The target is a protein from a Flavobacteriales bacterium that contains the N-terminal domain of the thiol:disulfide interchange protein DsbD.

Target sequence: MLQLLFSLSLVLSTHAGPPVSWNFSSQVDDDGTVQLRLEAVAEEGWHIYATELENELGPIPTTVRFKPSKDHELLGALVEPVPMEEFDPNFEMQVRYHSGKPVFTQRIKPFTSGSFVVEGEVEYMVCNDVTCLPPTAVPFRIGVPAQAPKP

The binding site is made mostly of loops, with a few strand residues alongside, and the design set against it is a helical minibinder of 65 residues.

Starting binder: QTYEELLAEIRAAEGDRMEQYILAAKFMGKNGVTEEEMLAFLRENGLDDLAEDFREYMRRSRENQ

The two are predicted to dock like this:
Amino acid sequence: MLQLLFSLSLVLSTHAGPPVSWNFSSQVDDDGTVQLRLEAVAEEGWHIYATELENELGPIPTTVRFKPSKDHELLGALVEPVPMEEFDPNFEMQVRYHSGKPVFTQRIKPFTSGSFVVEGEVEYMVCNDVTCLPPTAVPFRIGVPAQAPKP
Amino acid sequence: QTYEELLAEIRAAEGDRMEQYILAAKFMGKNGVTEEEMLAFLRENGLDDLAEDFREYMRRSRENQ
Repeated sequence: MLQLLFSLSLVLSTHAGPPVSWNFSSQVDDDGTVQLRLEAVAEEGWHIYATELENELGPIPTTVRFKPSKDHELLGALVEPVPMEEFDPNFEMQVRYHSGKPVFTQRIKPFTSGSFVVEGEVEYMVCNDVTCLPPTAVPFRIGVPAQAPKP
Repeated sequence: QTYEELLAEIRAAEGDRMEQYILAAKFMGKNGVTEEEMLAFLRENGLDDLAEDFREYMRRSRENQ
């Protein structure tokens, strides 16, 4: 009696999730203003497009949106690191992007001495040399601690 | 590049929606095709879901500029 063994191979997916993750934090400066920090962590070979790109037929630029609140106001524009400027093989154009661990920062002025939360989202797009992922928005809630009395 | 060649590339990229957007956008830039013309082409070829998704992608691109 010949027994046919049909091996069903279980293919384990080793997907590590998205190739970019985000860390959000705040730092209270000596003058009582607050710097919001948005750190992207890109896997090797992946890049995140800069906040200013010149061609709408290209990749979608990184955009940070803050929910308005009576607890704070924004001071100036979002600050990004100096981006790379290179030819993008996916879009076949010159683009601006970041690799590694770029940190975007936003200064704010608190209107309370108590703790509060800054809400918003970062929308971004990533590619490597051969493929791109669709744009994704990541919501954030950034805690700002109560201000200690100044000496 | 021709529309027939674009259509073949888009259909070959099934399962990679982002690649389909890139193919459409590159064709528009290289051939002077408007967004309205691209959407009409996609719909005429039975790619209505891709057309709607591409319209939203282009809207987001303009909004974020």

Binder helix 2 lies against target L57, N90, F91 and E92 and reaches a nonpolar patch around M125 and C132. Helix 4 follows the target loop from E56 to P61 and meets the charged strand residues R65 and E123. Every structure and outcome here is a computed prediction, with no binding measured. Each candidate makes one substitution in the current lead, the best design so far, which at first is the starting binder.

## Candidate 1: K26->E

Binder K26, on helix 2, rests against target F91 and E92 and forms a salt bridge with the latter. Reversing its charge is predicted to destabilize the complex severely. No reliable binding pose emerges, plausibly because the new carboxylate repels target E92.

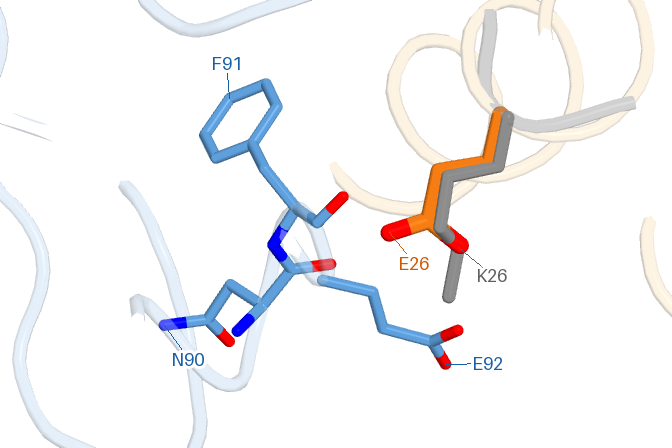
K26->E laid onto the earlier design's pose, with the old side chain in gray, the new one in orange and target N90, F91 and E92 in blue. The close-ups each come from a single predicted structure, whose polar contacts are dashed; some don't hold up in repeat predictions, and the text doesn't count them.

## Candidate 2: R60->Q

On helix 4, binder R60 makes a salt bridge with target E123. With neutral glutamine in its place, the predicted complex is far less stable, and the binder cannot be placed with confidence. Glutamine is shorter and uncharged, so the loss of the ion pair is the likely cause.

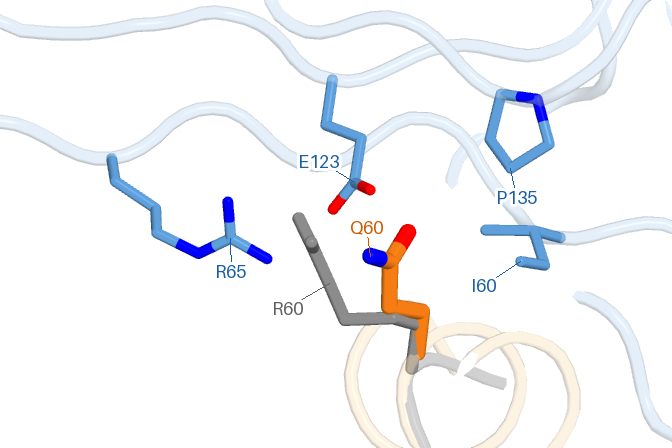
R60->Q laid onto the earlier design's pose, with target I60, R65, E123 and P135.

## Candidate 3: R62->Y

Binder R62, also on helix 4, leans on target E56. Tyrosine here is predicted to destabilize the complex. The ring still touches E56, which suggests that contact alone is not enough and that a positive charge suits this acidic neighbor better.

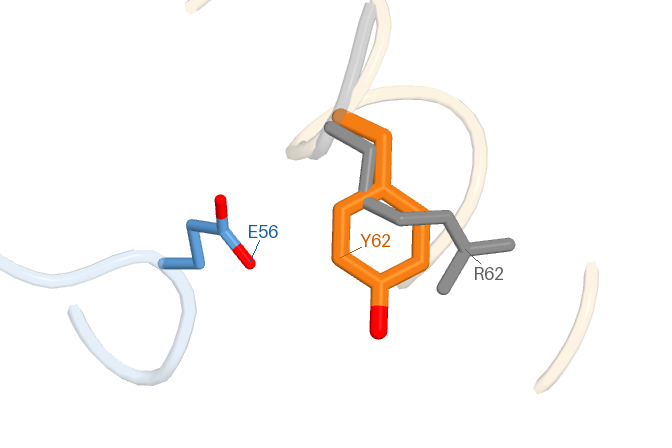
R62->Y beside target E56.

## Candidate 4: R62->M

Methionine now replaces the same arginine next to target E56. The prediction is a large destabilization. M62 finds no lasting contact with the target, binder M18 loses target P134, and binder N64 loses I60 while gaining a hydrogen bond to T63. Methionine lacks both arginine's charge and tyrosine's polar hydroxyl, which may be why it fares worse beside a carboxylate.

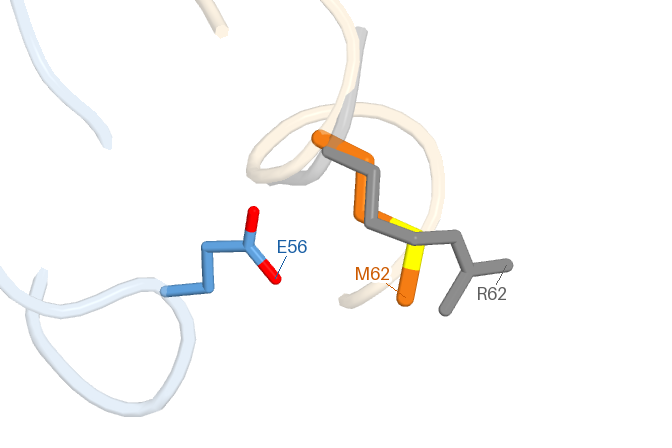
R62->M with target E56.

## Candidate 5: D16->V

Binder D16 sits in the loop before helix 2 and only grazes target T131. Changing it to valine is predicted to destabilize the complex greatly. The binder adopts a different pose, with V16 against target F91. An aspartate near the start of a helix often steadies its first turn, so the substitution may remove that support or create a competing nonpolar contact.

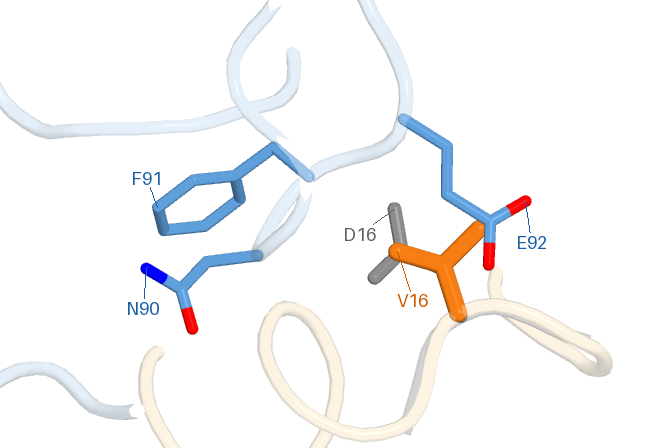
D16->V with the old binder laid onto the new pose, near target N90, F91 and E92.

## Candidate 6: A25->P

Binder A25, within helix 2, touches target L57. Proline at this position is strongly destabilizing in the prediction, leaving no dependable pose. Proline has no backbone NH to donate to a helical hydrogen bond, so it probably distorts a helix that carries much of the interface.

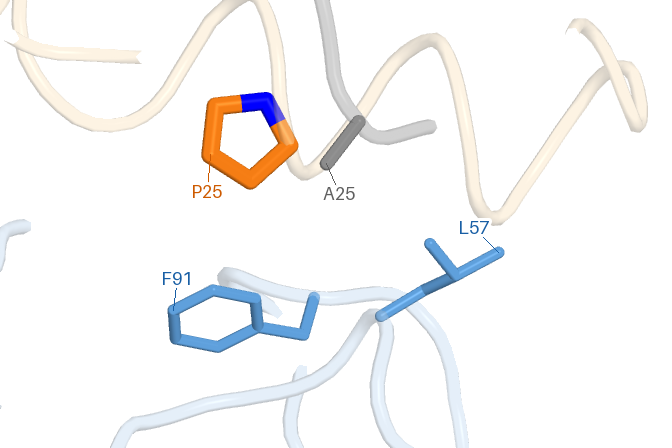
A25->P with target L57 and F91.

## Candidate 7: G29->R

Binder G29, one turn further along helix 2, makes only glancing contact with target L57. Arginine here is predicted to stabilize the complex, and this candidate becomes the current lead. R29 lies against target L57 and M93 and hydrogen bonds to the backbone of F91 and E92. Elsewhere, binder M58 picks up target E56, and binder N64 gains a hydrogen bond to T63. Arginine appears to bridge a gap that glycine leaves open, with its long stem covering nonpolar surface and its tip reaching backbone carbonyls.

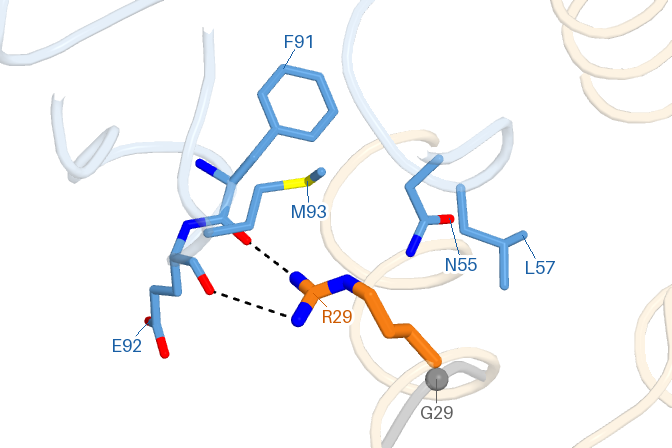
G29->R among target N55, L57, F91, E92 and M93.

## Candidate 8: M58->R

In the new lead, binder M58 on helix 4 contacts target E56 and L57. Swapping it for arginine is predicted to destabilize the complex sharply. R58 keeps both neighbors and adds a salt bridge to E56 and a hydrogen bond to its backbone, while binder Y21 meets target F91. However, binder Y57 loses its hydrogen bond to the G58 backbone, and binder R62 and N64 part from target E56 and I60 respectively. Accommodating a charge beside L57 seems to cost more along the helix than the new bonds repay.

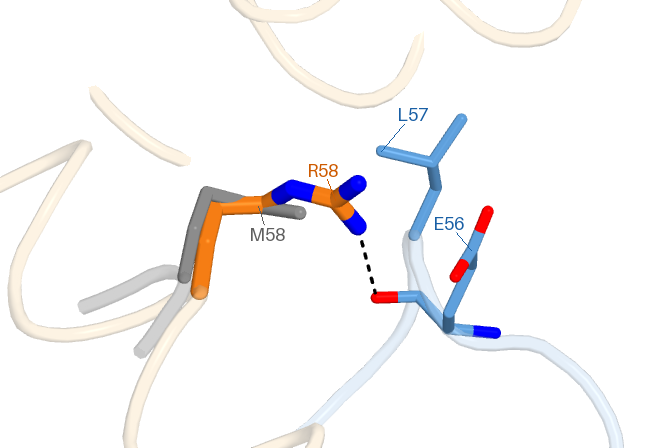
M58->R next to target E56 and L57.

## Candidate 9: A25->L

Binder A25, whose methyl group touches target L57, now becomes leucine. The predicted complex is more stable, so the current lead carries L25 along with R29. The leucine reaches target G58 and F91 as well as L57, although binder M58 gives up its contact with E56. Unlike proline, leucine is comfortable in a helix, and it probably fills nonpolar space that alanine is too small to occupy.

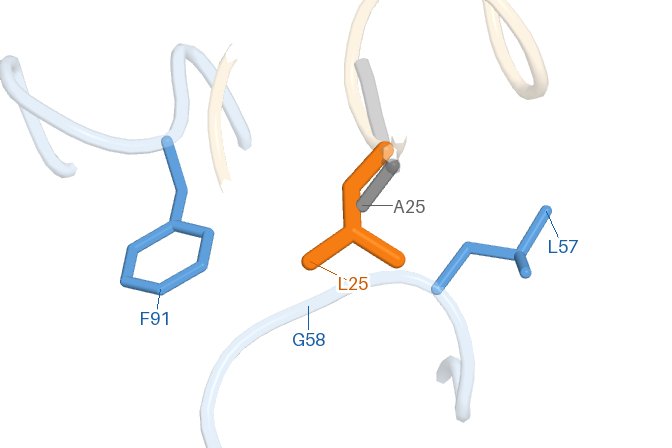
A25->L with target L57, G58 and F91.

## Candidate 10: M18->E

Early in helix 2, binder M18 nestles against target M125, C132 and L133. Glutamate here is predicted to destabilize the complex heavily, and no trustworthy pose remains. The likely reason is the cost of stripping water from a carboxylate to press it onto a nonpolar patch.

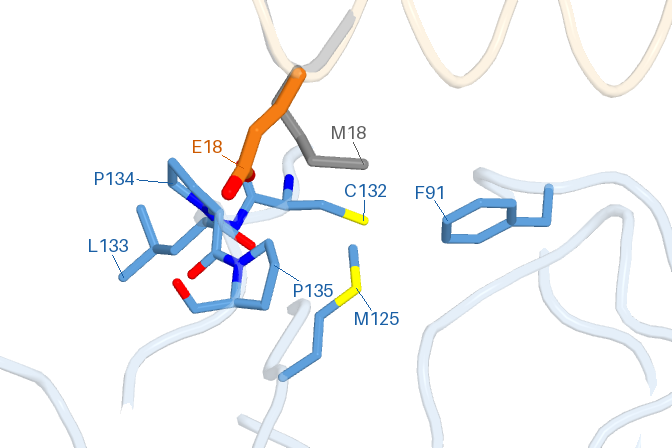
M18->E laid onto the earlier design's pose, with target F91, M125, C132, L133, P134 and P135.

## Candidate 11: M28->K

Binder M28 is another helix 2 residue touching target L57. Replacing it with lysine brings a large predicted destabilization. K28 still reaches L57, but over on helix 4, binder N64 no longer sits against target I60 and T63. A charged tip may fit poorly in the nonpolar cluster around L57 and shift how the binder is seated.

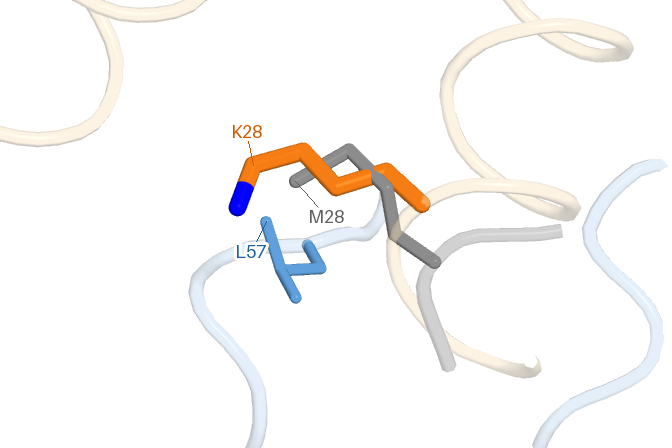
M28->K beside target L57.

## Candidate 12: K26->N

Asparagine replaces binder K26, which touches target F91 and pairs with E92. Predicted stability is essentially unchanged, and the current lead keeps its lysine. N26 stays against F91 and hydrogen bonds to the backbone of target N90, while binder R29 loses its packing against L57 and its bond to the E92 backbone. The salt bridge thus looks replaceable, at least in this lead. That fits the idea that glutamate's trouble at this position comes from its negative charge.

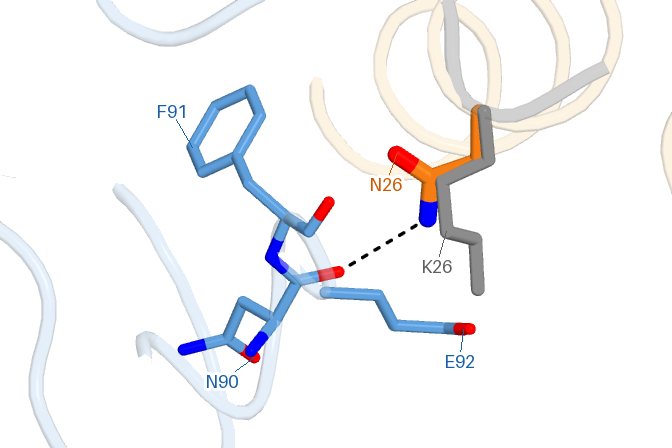
K26->N with target N90, F91 and E92.

## Candidate 13: N64->F

Near the end of helix 4, binder N64 sits against target I60, P61 and T63 and hydrogen bonds to T63, R65 and E123. Phenylalanine is predicted to destabilize the complex. F64 touches only T63, and binder Q65 loses target E56. The ring has no donor or acceptor to stand in for the amide, so the missing hydrogen bond network probably accounts for the decline.

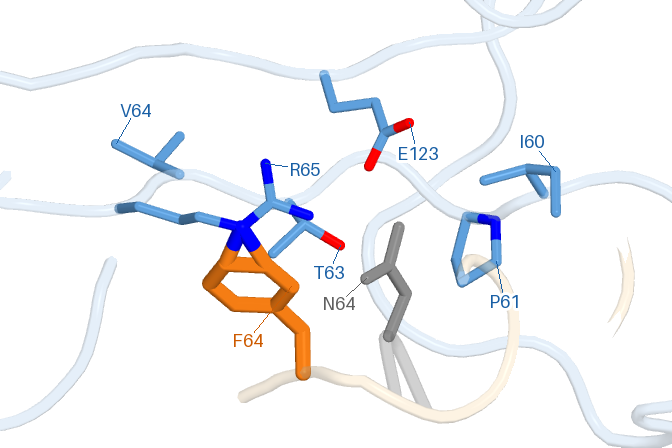
N64->F among target I60, P61, T63, V64, R65 and E123.

## Candidate 14: M58->E

Binder M58, which in the current lead rests on target L57, becomes glutamate. The modelled complex is much less stable. E58 merely brushes target E56 and L57, binder Y57 and S61 lose their hydrogen bonds to the target loop's backbone, and binder I22 loses N90. Repulsion from E56 may contribute, but since both charges fare badly here, the simpler inference is that L57 needs a nonpolar partner at this position.

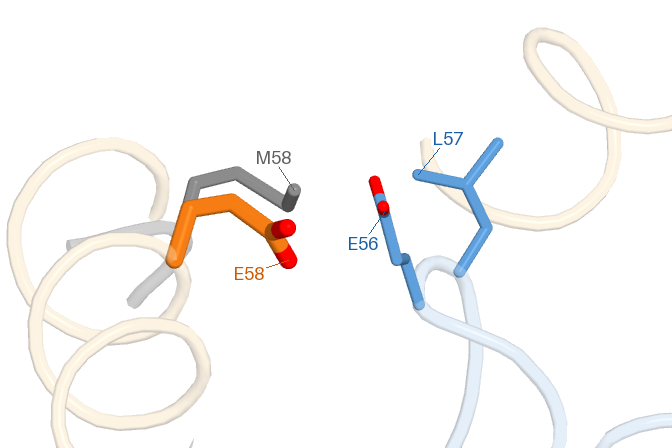
M58->E next to target E56 and L57.

## Candidate 15: R29->K

In the current lead, binder R29 hydrogen bonds to the backbone of target L57, F91 and E92 and lies against L57 and M93. The change to lysine is predicted to destabilize the complex. K29 keeps the interactions with L57 and F91 but misses E92 and M93. Binder I22 also loses N90, and binder Q65 trades target E56 for P61. With the charge preserved, the difference probably lies in arginine's longer reach and its broad head of hydrogen bond donors.

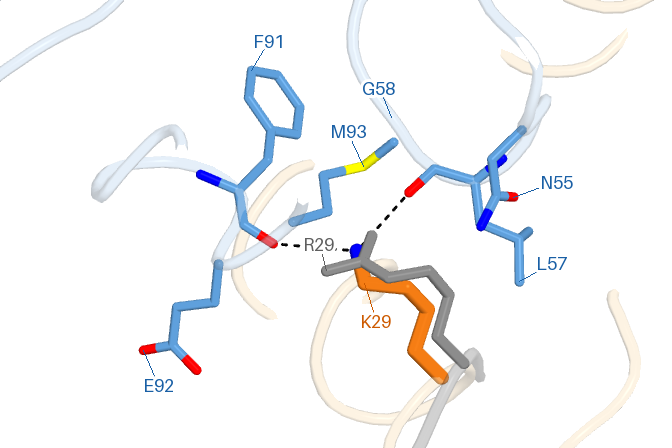
R29->K among target N55, L57, G58, F91, E92 and M93.

## Candidate 16: M28->F

Phenylalanine takes the place of binder M28 against target L57. A steep loss of stability is predicted. F28 still touches L57, but binder I22 and N64 come away from target N90 and I60, and binder Y57 loses its bond to the G58 backbone. Taken with the lysine result, this suggests that the position needs a side chain both nonpolar and flexible, and that a rigid ring nudges the binder out of place.

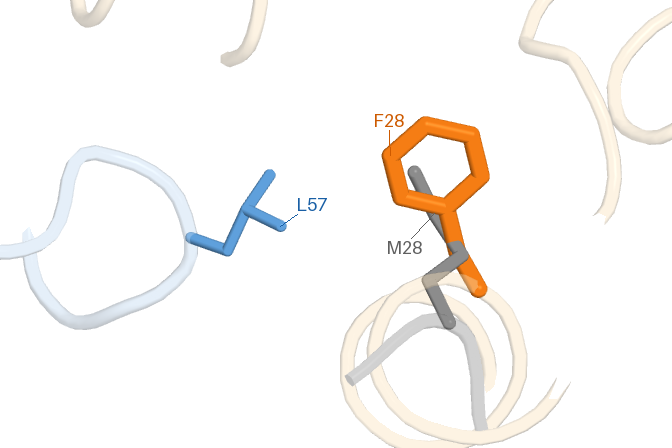
M28->F beside target L57.

## Candidate 17: I22->F

Binder I22, on helix 2, contacts target N90, F91 and C132. Enlarging it to phenylalanine is predicted to destabilize the complex greatly. F22 has the same partners, while binder K26 loses F91 and binder R29 loses its bond to the E92 backbone. Crowding near target F91 is possible, though these modest contact changes do not fully explain so large an effect.

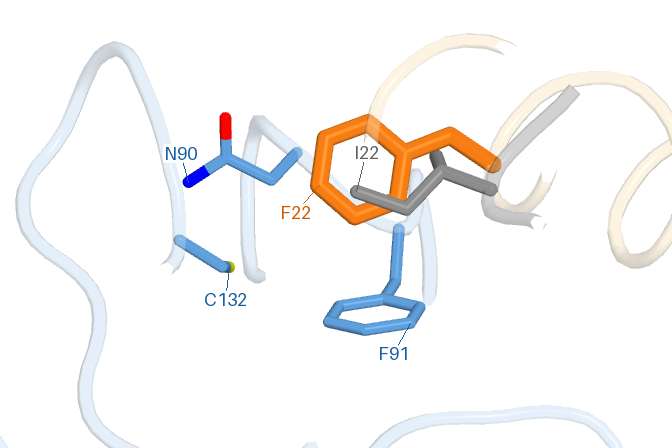
I22->F with target N90, F91 and C132.

## Candidate 18: S61->K

Binder S61, on helix 4, hydrogen bonds to the backbone of target E56. Lysine leaves the predicted stability about the same, and the current lead retains serine. K61 bonds to the backbone of target N55 and P59 and stretches along E56, G58, P59 and I60. Meanwhile, binder M58 loses L57 and binder Q65 loses E56, so the gains and losses appear to cancel.

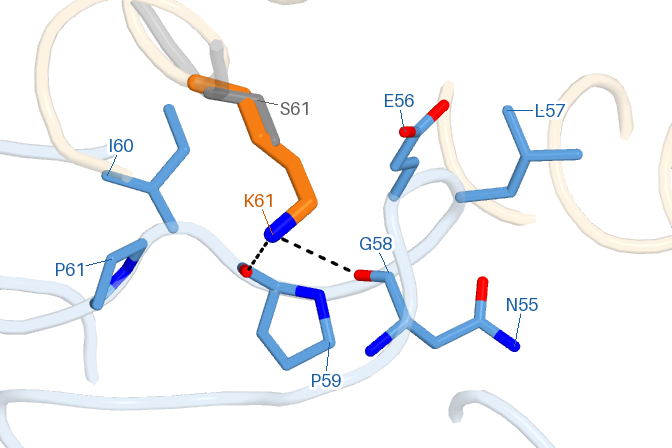
S61->K alongside the target loop from N55 to P61.

## The final design

The best design overall carries G29->R and A25->L, and its complex is predicted to be far more stable than the starting one, with a confidently modelled interface.

Final binder: QTYEELLAEIRAAEGDRMEQYILALKFMRKNGVTEEEMLAFLRENGLDDLAEDFREYMRRSRENQ

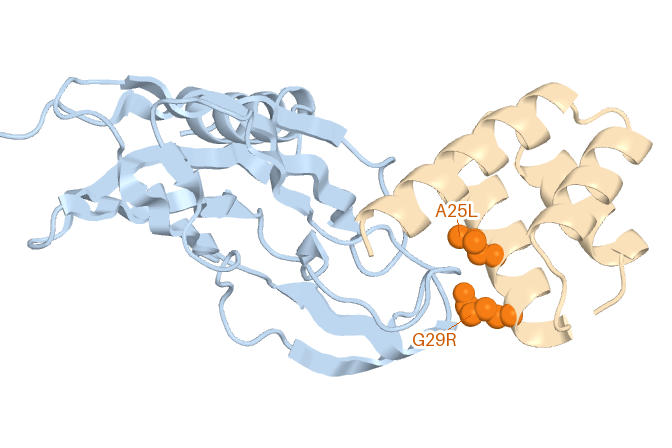
The whole final complex, with the target in pale blue, the binder in pale orange and the substituted side chains L25 and R29 as orange spheres.

## What this target wants from a binder

The predictions favor nonpolar, nonaromatic side chains at the center of the interface. Leucine at binder position 25 spans target L57 and F91, methionines at 28 and 58 flank L57, isoleucine at 22 meets F91 and C132, and methionine at 18 covers the patch around M125. Charged substitutions at 18, 28 and 58, phenylalanine at 22 or 28, and proline at 25 are all strongly disfavored.

Around that center, the predictions favor well-placed polar groups: arginine at binder position 29 to reach the target backbone, arginines at 60 and 62 beside target E123 and E56, and asparagine at 64 to link T63, R65 and E123. Binder position 26 accepts lysine or asparagine but is best kept free of negative charge, and position 61 accepts serine or lysine. Binder D16 is worth keeping despite its minimal contact, as is the hydrogen bond from binder Y57 to target G58, which disappears in several candidates predicted to be much less stable. Extra contacts at one position seem to help only when the rest of the interface stays seated.